# Nanobody mutations against a bacterial DUF3768 domain-containing protein

Target, a bacterial DUF3768 domain-containing protein: MIDDVERRATIARLNDHLRCTGEDGWILLSAGVAGLPIATKDAVISAIRHFADFNDDNDPHGEHDCALLTVGNIQIIWKIDYYPRDRSAEDADPADPSTIKRVMTIMLGEEY

Starting nanobody (VHH), numbered sequentially and not by an antibody scheme: QVQLQESGGGLVQPGGSLRLSCAASGFPFNFLYSYWVRQAPEKGLEWVSTIRIGTGFTYYKDSVKGRFTVSRDNAKNTLYLQMNSLKPEDAAQYYCAAKILTKNTLKSYRGQGTQVTVSS

Computed backbone of the complex, before any changes:
Amino acid sequence: MIDDVERRATIARLNDHLRCTGEDGWILLSAGVAGLPIATKDAVISAIRHFADFNDDNDPHGEHDCALLTVGNIQIIWKIDYYPRDRSAEDADPADPSTIKRVMTIMLGEEY
Amino acid sequence: QVQLQESGGGLVQPGGSLRLSCAASGFPFNFLYSYWVRQAPEKGLEWVSTIRIGTGFTYYKDSVKGRFTVSRDNAKNTLYLQMNSLKPEDAAQYYCAAKILTKNTLKSYRGQGTQVTVSS
């Protein structure tokens, strides 16, 4: 139980760090998001950086790994995916950043 | 309507194996991740394993690594938990759960569970 709670909290902290700071991972924009006017794109990035509405309904797993939000009239989805740094490694673990790469993708709801 | 139905539970001796199934309907297979949680009497829900459907990435609770394998069958829209080398502490009600984007809503769903009993 304690290990499970600590694991979830660690994963959430690592995901929040990438989302809020852009550090320790990659952020990719979909074609739709990349094509938005600069002011709108900035508003989208800012809204994602400040997102805090995780709850038991939308994030019961507790990883803070994806969410859906609206900026102006635009539906936005962001999600963080994990990729093993070594494809042959059997112990890749989202709670251990040395074993995986984090990639956050930001896309329009219609692209999903 | 999204629905998850677990099956494959049963009674097994220590060291035995079971394969649990989670039949899924009402959502696109490639847009989900799924996880297995379990609950023993007098305990809270305990996470067991996760599979990210799009990438196929899997990860496990430390105590089940090397014994449990989560997988998927795209043709049957079904997820599996292969449990080998079962121990008495693995006995629990096992639930399949999924995190799903449905139009304007991001929601999680959980089935009703299937019972795994390990008797010495």

All structures and binding changes here were predicted by a computational model, and none was measured.

## Trial 1: R52I

R52I in CDR2 made predicted binding far weaker than in the starting design. The arginine had formed salt bridges with target E63 and D65, hydrogen-bonded to the backbone of I80 and rested against Y82. Isoleucine offers neither charge nor a side-chain hydrogen bond, so it probably left this acidic patch without a partner. The variant could not be placed reliably and was dropped.

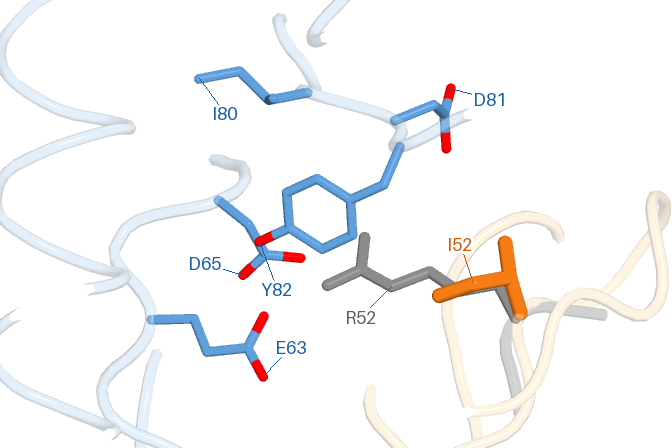
R52I laid onto the earlier pose near target E63, D65, I80 and Y82, with the old side chain gray, the new one orange and target residues blue. Here and below, any dashes link polar atoms that lie close in one sampled model; a bond that most other predictions lack is treated as absent in the text.

## Trial 2: F57L and Y59L

With F57L and Y59L in CDR2, the nanobody scored below the starting design. Binder F57 had covered target Y82, P84, A92, P94 and I100, while binder Y59 had touched Y82 and P94 and hydrogen-bonded to E63. Leucines may fit this ring-rich surface less well and cannot make that bond, although their contacts remained uncertain.

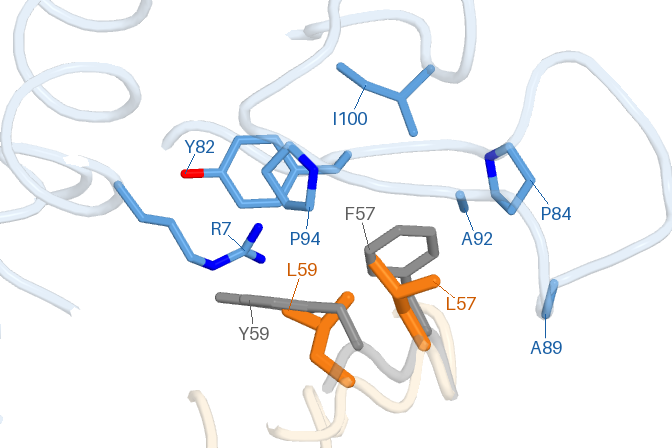
F57L and Y59L with target Y82, P84, A92, P94 and I100.

## Trial 3: Y33R and Y59F

Pairing Y33R in CDR1 with Y59F in CDR2 lowered predicted affinity relative to the start. Binder Y33 had lain against target H61, and binder Y59 had hydrogen-bonded to target E63. Losing the ring at the first position or the hydroxyl at the second could account for the drop, but no dependable structure emerged.

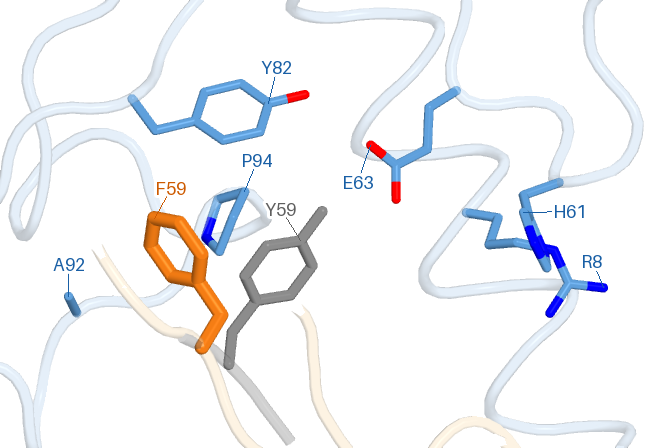
Y59F beside target H61, E63, Y82 and P94.

## Trial 4: F31P, Y35R and T55I

F31P and Y35R in CDR1, with T55I in CDR2, left the nanobody less likely to bind than the start, by the model. The backbone of binder F31 had hydrogen-bonded to target Y112, and binder Y35 and T55 had touched target H61 and Y83, respectively. Proline might have distorted the loop, but the pose was uncertain and no mutation could be singled out.

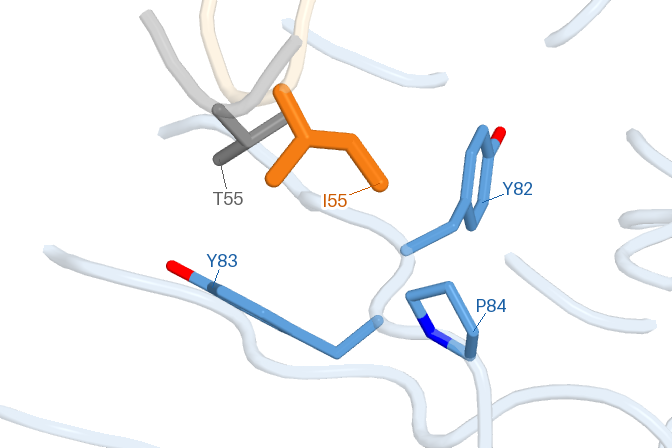
T55I next to target Y82, Y83 and P84.

## Trial 5: F31I and R52D

The variant with F31I in CDR1 and R52D in CDR2 scored far below the start. Binder F31 had bonded to target Y112 through its backbone, which isoleucine could in principle still do. The charge reversal seemed the likelier cause, since it put an acid where arginine had paired with target E63 and D65. The model settled on no clear binding arrangement.

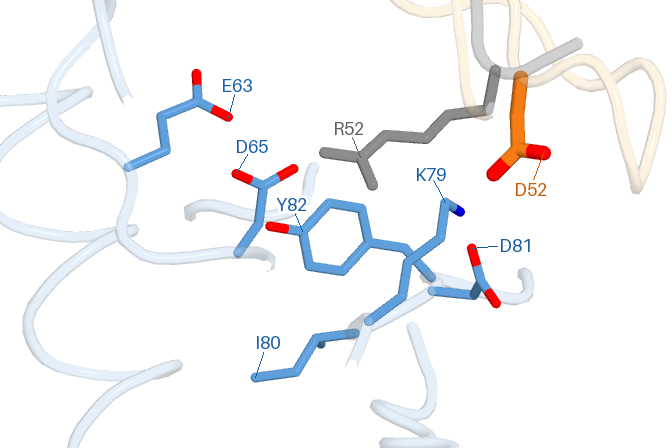
R52D among target E63, D65, K79 and D81.

## Trial 6: R52D and K107R

Predicted binding was also far weaker than at the start when R52D came with K107R in CDR3. Binder K107 had only grazed target D57, and arginine preserved its charge. Although the new contacts were unresolved, the repeated result pointed to the loss of binder R52's salt bridges. The starting design remained the best design so far.

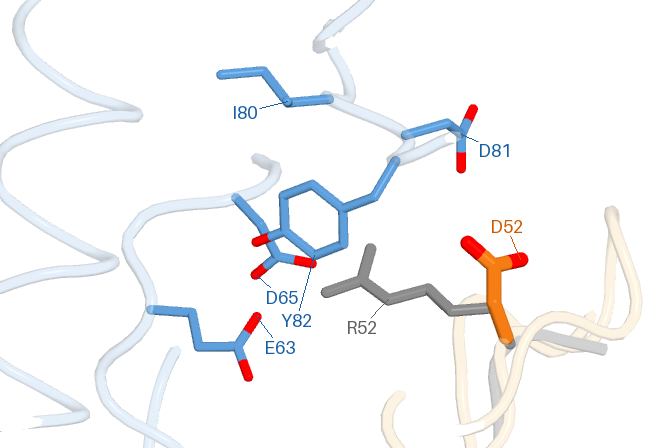
R52D laid onto the earlier pose, with target E63, D65, I80, D81 and Y82.

## Trial 7: F57W and L101M

F57W in CDR2 and L101M in CDR3 gave lower predicted affinity than the start. Binder F57 had sat on the target surface around Y82 and P84, and binder L101 against target I77 and Y112. Both replacements were still hydrophobic, so tryptophan's bulk or methionine's flexibility may have mattered, but there was no trustworthy pose to check.

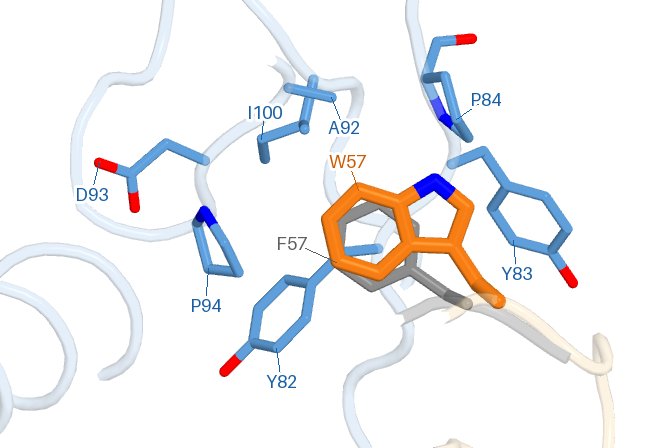
F57W with target Y82, P84, A92, P94 and I100.

## Trial 8: Y33N and Y59L

By the model, Y33N in CDR1 with Y59L in CDR2 was less likely to bind than the start. The mutations removed the ring that had met target H61 and the tyrosine that had bonded to target E63. Lost aromatic contact was a plausible cause, though the variant's placement was unclear. Every replacement of binder Y59 had fared poorly, but none was tested alone.

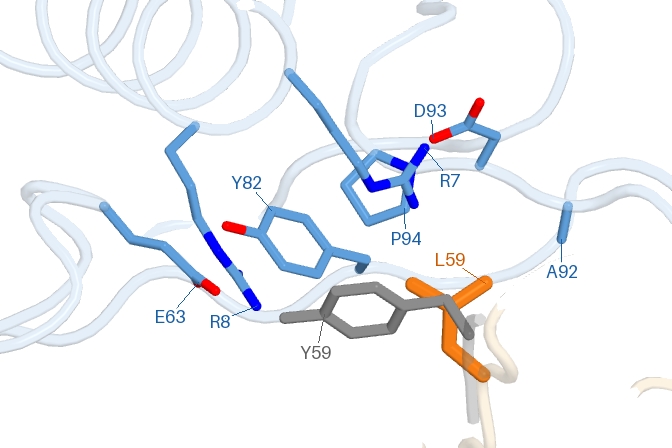
Y59L near target E63, Y82 and P94.

## Trial 9: K99L and L101I

K99L and L101I, both in CDR3, made predicted binding far stronger than at the start, and this became the best design so far. Binder K99 had formed salt bridges with target D59 and D65, bonded to the N58 backbone and touched C66. Leucine gave these up and nestled against target N58 and P60, and binder Y33 and Y35 now reached that proline too. Binder I101 kept target I77 and Y112 and added L68.

Elsewhere, binder W47 lost target R7, and binder Y59 lost target Y82 and P94. Better nonpolar contact around target P60 and L68 may have outweighed all these losses, especially as burying a lysine means stripping water from its charge. Neither mutation could be credited alone.

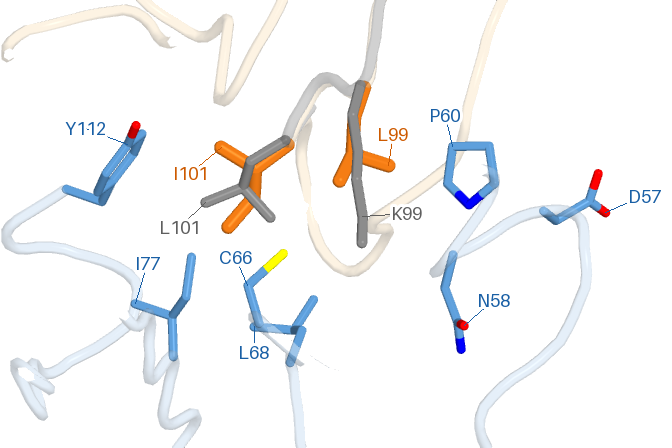
K99L and L101I with target N58, P60, L68, I77 and Y112.

## Trial 10: Y33K and R52D

Y33K in CDR1 with R52D in CDR2 scored about level with the best design so far and was not kept. Binder K33 traded the tyrosine's contacts with target P60 and H61 for salt bridges to E63 and D65. Binder D52 lost the arginine's bridges, by then to target D65 and D81, and paired with target K79 while lying close to the like-charged D81. The new lysine apparently took over the acidic patch, which could explain why R52D was tolerated here.

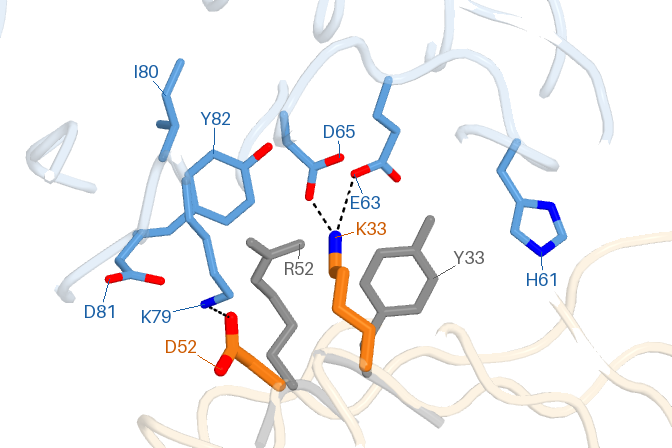
R52D and Y33K among target H61, E63, D65, K79 and D81.

## Trial 11: T50Q and F57I

Predicted affinity was far lower than for the best design so far after T50Q and F57I in CDR2. Binder Q50 preserved the hydrogen bond to target H61, but binder I57 held only target P84, losing Y82, A92 and P94. Binder Y59 also lost its bond to target E63. The contacts suggested that a branched side chain could not replace the flat ring, though the longer glutamine may have contributed.

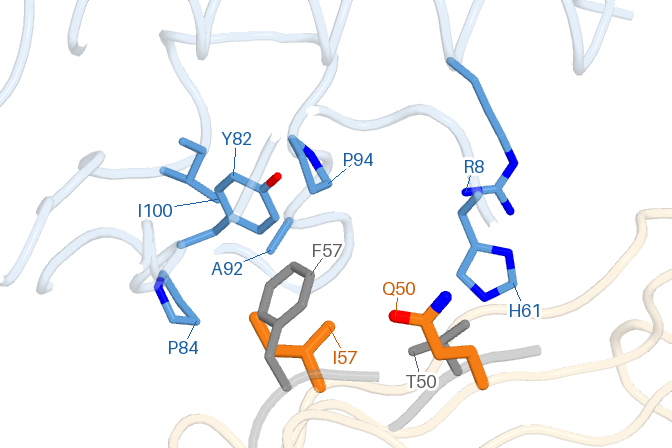
F57I and T50Q with target H61, Y82, P84, A92 and P94.

## Trial 12: K107V

K107V in CDR3 scored above the best design so far and was carried forward with K99L and L101I. Like the lysine, valine made only glancing contact with target D57. The one visible gain was elsewhere, between binder Y59 and target P94, so the contacts did not readily explain the improvement.

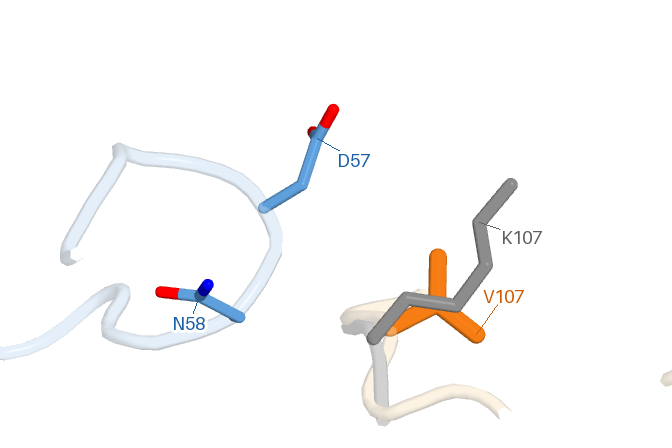
K107V beside target D57 and N58.

## Trial 13: Y33F and R52K

Y33F in CDR1 and R52K in CDR2 produced far weaker predicted binding than the best design so far. Binder F33 still met target P60 and H61. Binder K52 kept the contacts with target D65, I80 and Y82 but lost the salt bridge to D81. Arginine's broad charged group may span both aspartates better than lysine's amine, although the missing tyrosine hydroxyl could also have mattered.

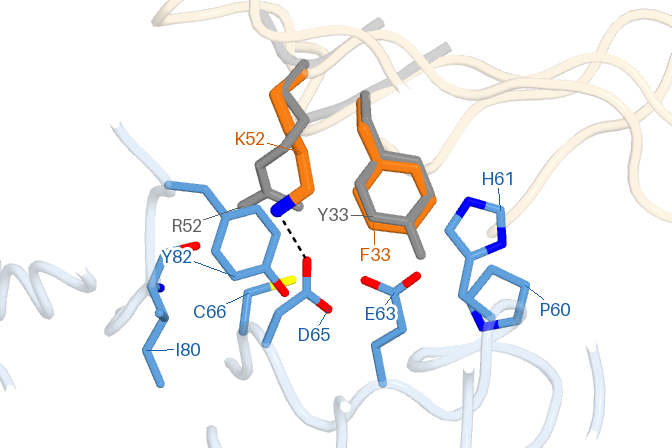
R52K and Y33F with target P60, H61, D65, I80 and Y82.

## Trial 14: S34E, R52D and L99K

S34E in CDR1, R52D in CDR2 and the CDR3 reversion L99K made the nanobody far less likely to bind, by the model, than the best design so far. Binder S34 had made no consistent target contact. The other mutations removed the arginine bridging target D65 and D81 and the leucine against target N58 and P60. Restored binder K99 evidently did not offset the added acids, but no reliable structure showed why.

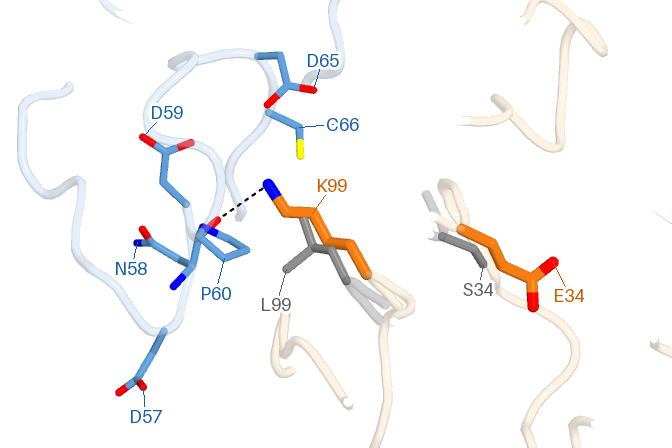
L99K and S34E near target N58, D59, P60 and D65.

## Trial 15: L99F

On its own, L99F in CDR3 scored far below the best design so far. Phenylalanine still touched target N58 and P60 and added C66. However, binder Y35 lost target P60, binder L106 lost target C66, and binder S108 lost its backbone-to-backbone bond with target D57. The larger ring probably crowded its neighbors out of place.

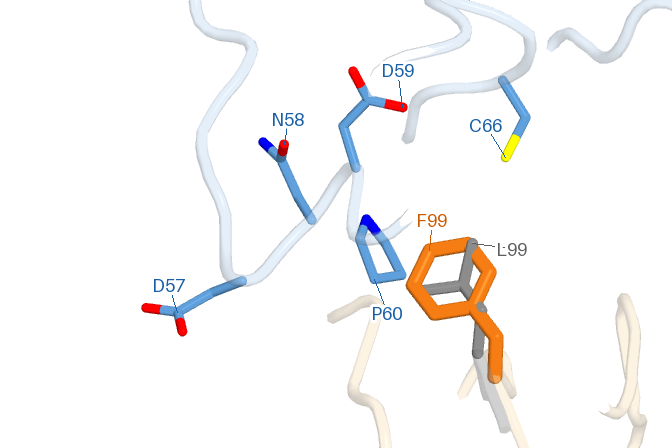
L99F with target D57, N58, P60 and C66.

## Trial 16: T55Y and S108H

T55Y in CDR2 and S108H in CDR3 gave far lower predicted affinity than the best design so far. Binder T55 had rested on target D81 and Y83, while binder S108 had hydrogen-bonded to the target D57 backbone and touched P60. Either site may have lacked room for a ring, though the model could not position the variant with confidence.

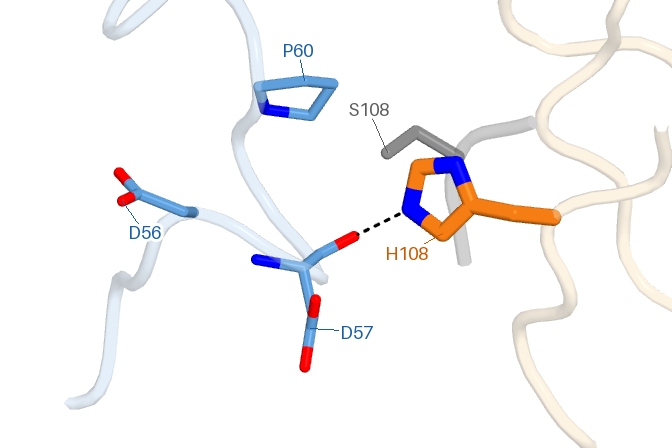
S108H beside target D56, D57 and P60.

## Trial 17: Y33K and I101L

With Y33K in CDR1 and the CDR3 reversion I101L, predicted binding was weaker than for the best design so far. Binder L101 kept target L68 and Y112 and added I77. Binder K33 again bridged target E63 and D65, but binder positions 33, 35 and 99 all lost target P60, and binder T50 lost its bond to target H61. With binder R52 already serving the acidic patch, extra charge perhaps did not repay those losses.

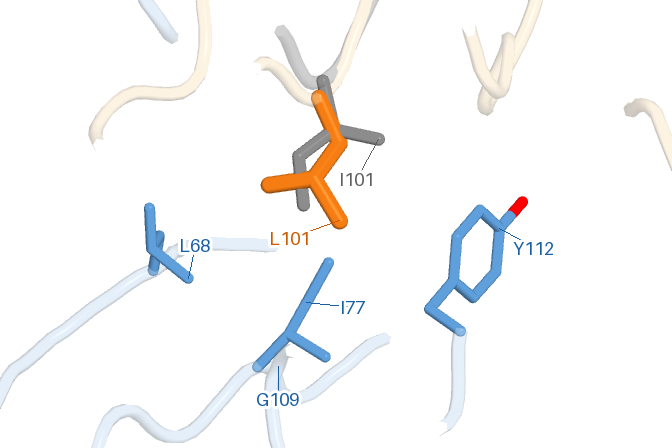
I101L with target L68, I77 and Y112.

## Trial 18: Y35T and T105F

The combination of Y35T in CDR1 and T105F in CDR3 scored far below the best design so far. Binder T35 gained a hydrogen bond to target H61 but no longer reached P60, and binder T50 lost its own bond to that histidine. Binder position 105 merely brushed target L68 before and after, so the missing tyrosine seemed the likelier cause.

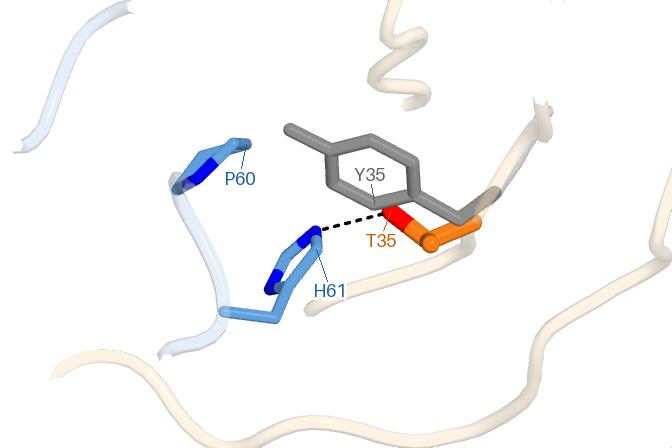
Y35T next to target P60 and H61.

## Trial 19: N30K, V107R and S108T

N30K in CDR1, with V107R and S108T in CDR3, gave higher predicted affinity than the best design so far, and all were kept. Binder K30 stayed against target Y112 and added a hydrogen bond to its backbone. Binder R107 turned a marginal contact with target D57 into a salt bridge. Binder T108 no longer touched target P60 but extended serine's hydrogen bonding to D57. These polar contacts plausibly secured the edges of the interface, though their separate contributions were unknown.

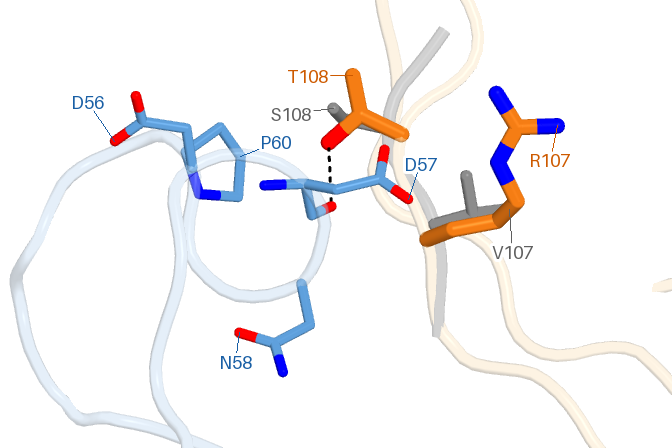
S108T and V107R with target D56, D57, N58 and P60.

## Final design: N30K, K99L, L101I, K107R and S108T

The design from trial 19 was the best overall, with predicted binding far stronger than at the start.

Final sequence: QVQLQESGGGLVQPGGSLRLSCAASGFPFKFLYSYWVRQAPEKGLEWVSTIRIGTGFTYYKDSVKGRFTVSRDNAKNTLYLQMNSLKPEDAAQYYCAALIITKNTLRTYRGQGTQVTVSS

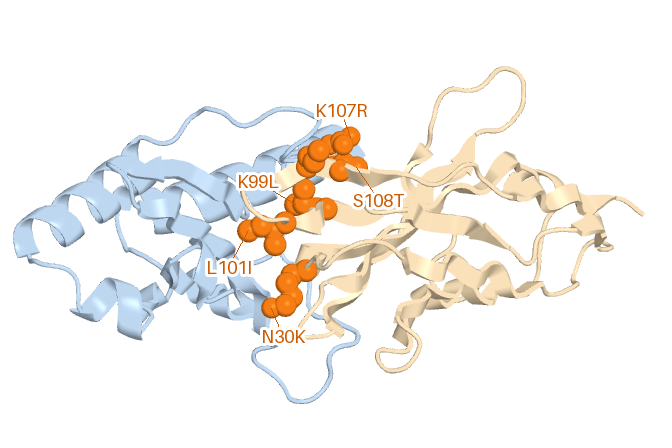
The final complex, with the target pale blue, the binder pale orange and side chains that differ from the start as orange spheres.

## What this target wants from a binder

The predictions favored snug hydrophobic and aromatic contact around target P60 and H61. Binder Y33, Y35 and L99 supplied it, while binder T50 hydrogen-bonded to the histidine. They also favored aliphatic side chains at binder 101 and 106, against target C66, A67, L68 and Y112. In CDR2, the preferred residues were phenylalanine at 57, over target Y82, P84, A92 and P94, and tyrosine at 59, bonded to target E63.

The target's acidic patch of E63, D65 and D81 appeared to need a positive partner. Arginine at binder 52 filled that role, and lysine at 33 with aspartate at 52 scored about the same. At the edges, the model favored binder K30, R107 and T108 as a set, bonding to target Y112 and D57. Positive charge at binder 107 was not always an advantage, since valine scored above lysine.

The predictions argued against removing binder R52 without a compensating charge and against enlarging binder L99 to phenylalanine. Replacing the aromatics at binder 35, 57 and 59, or adding rings at 55 and 108, was also disfavored, although that evidence came only from combined mutations.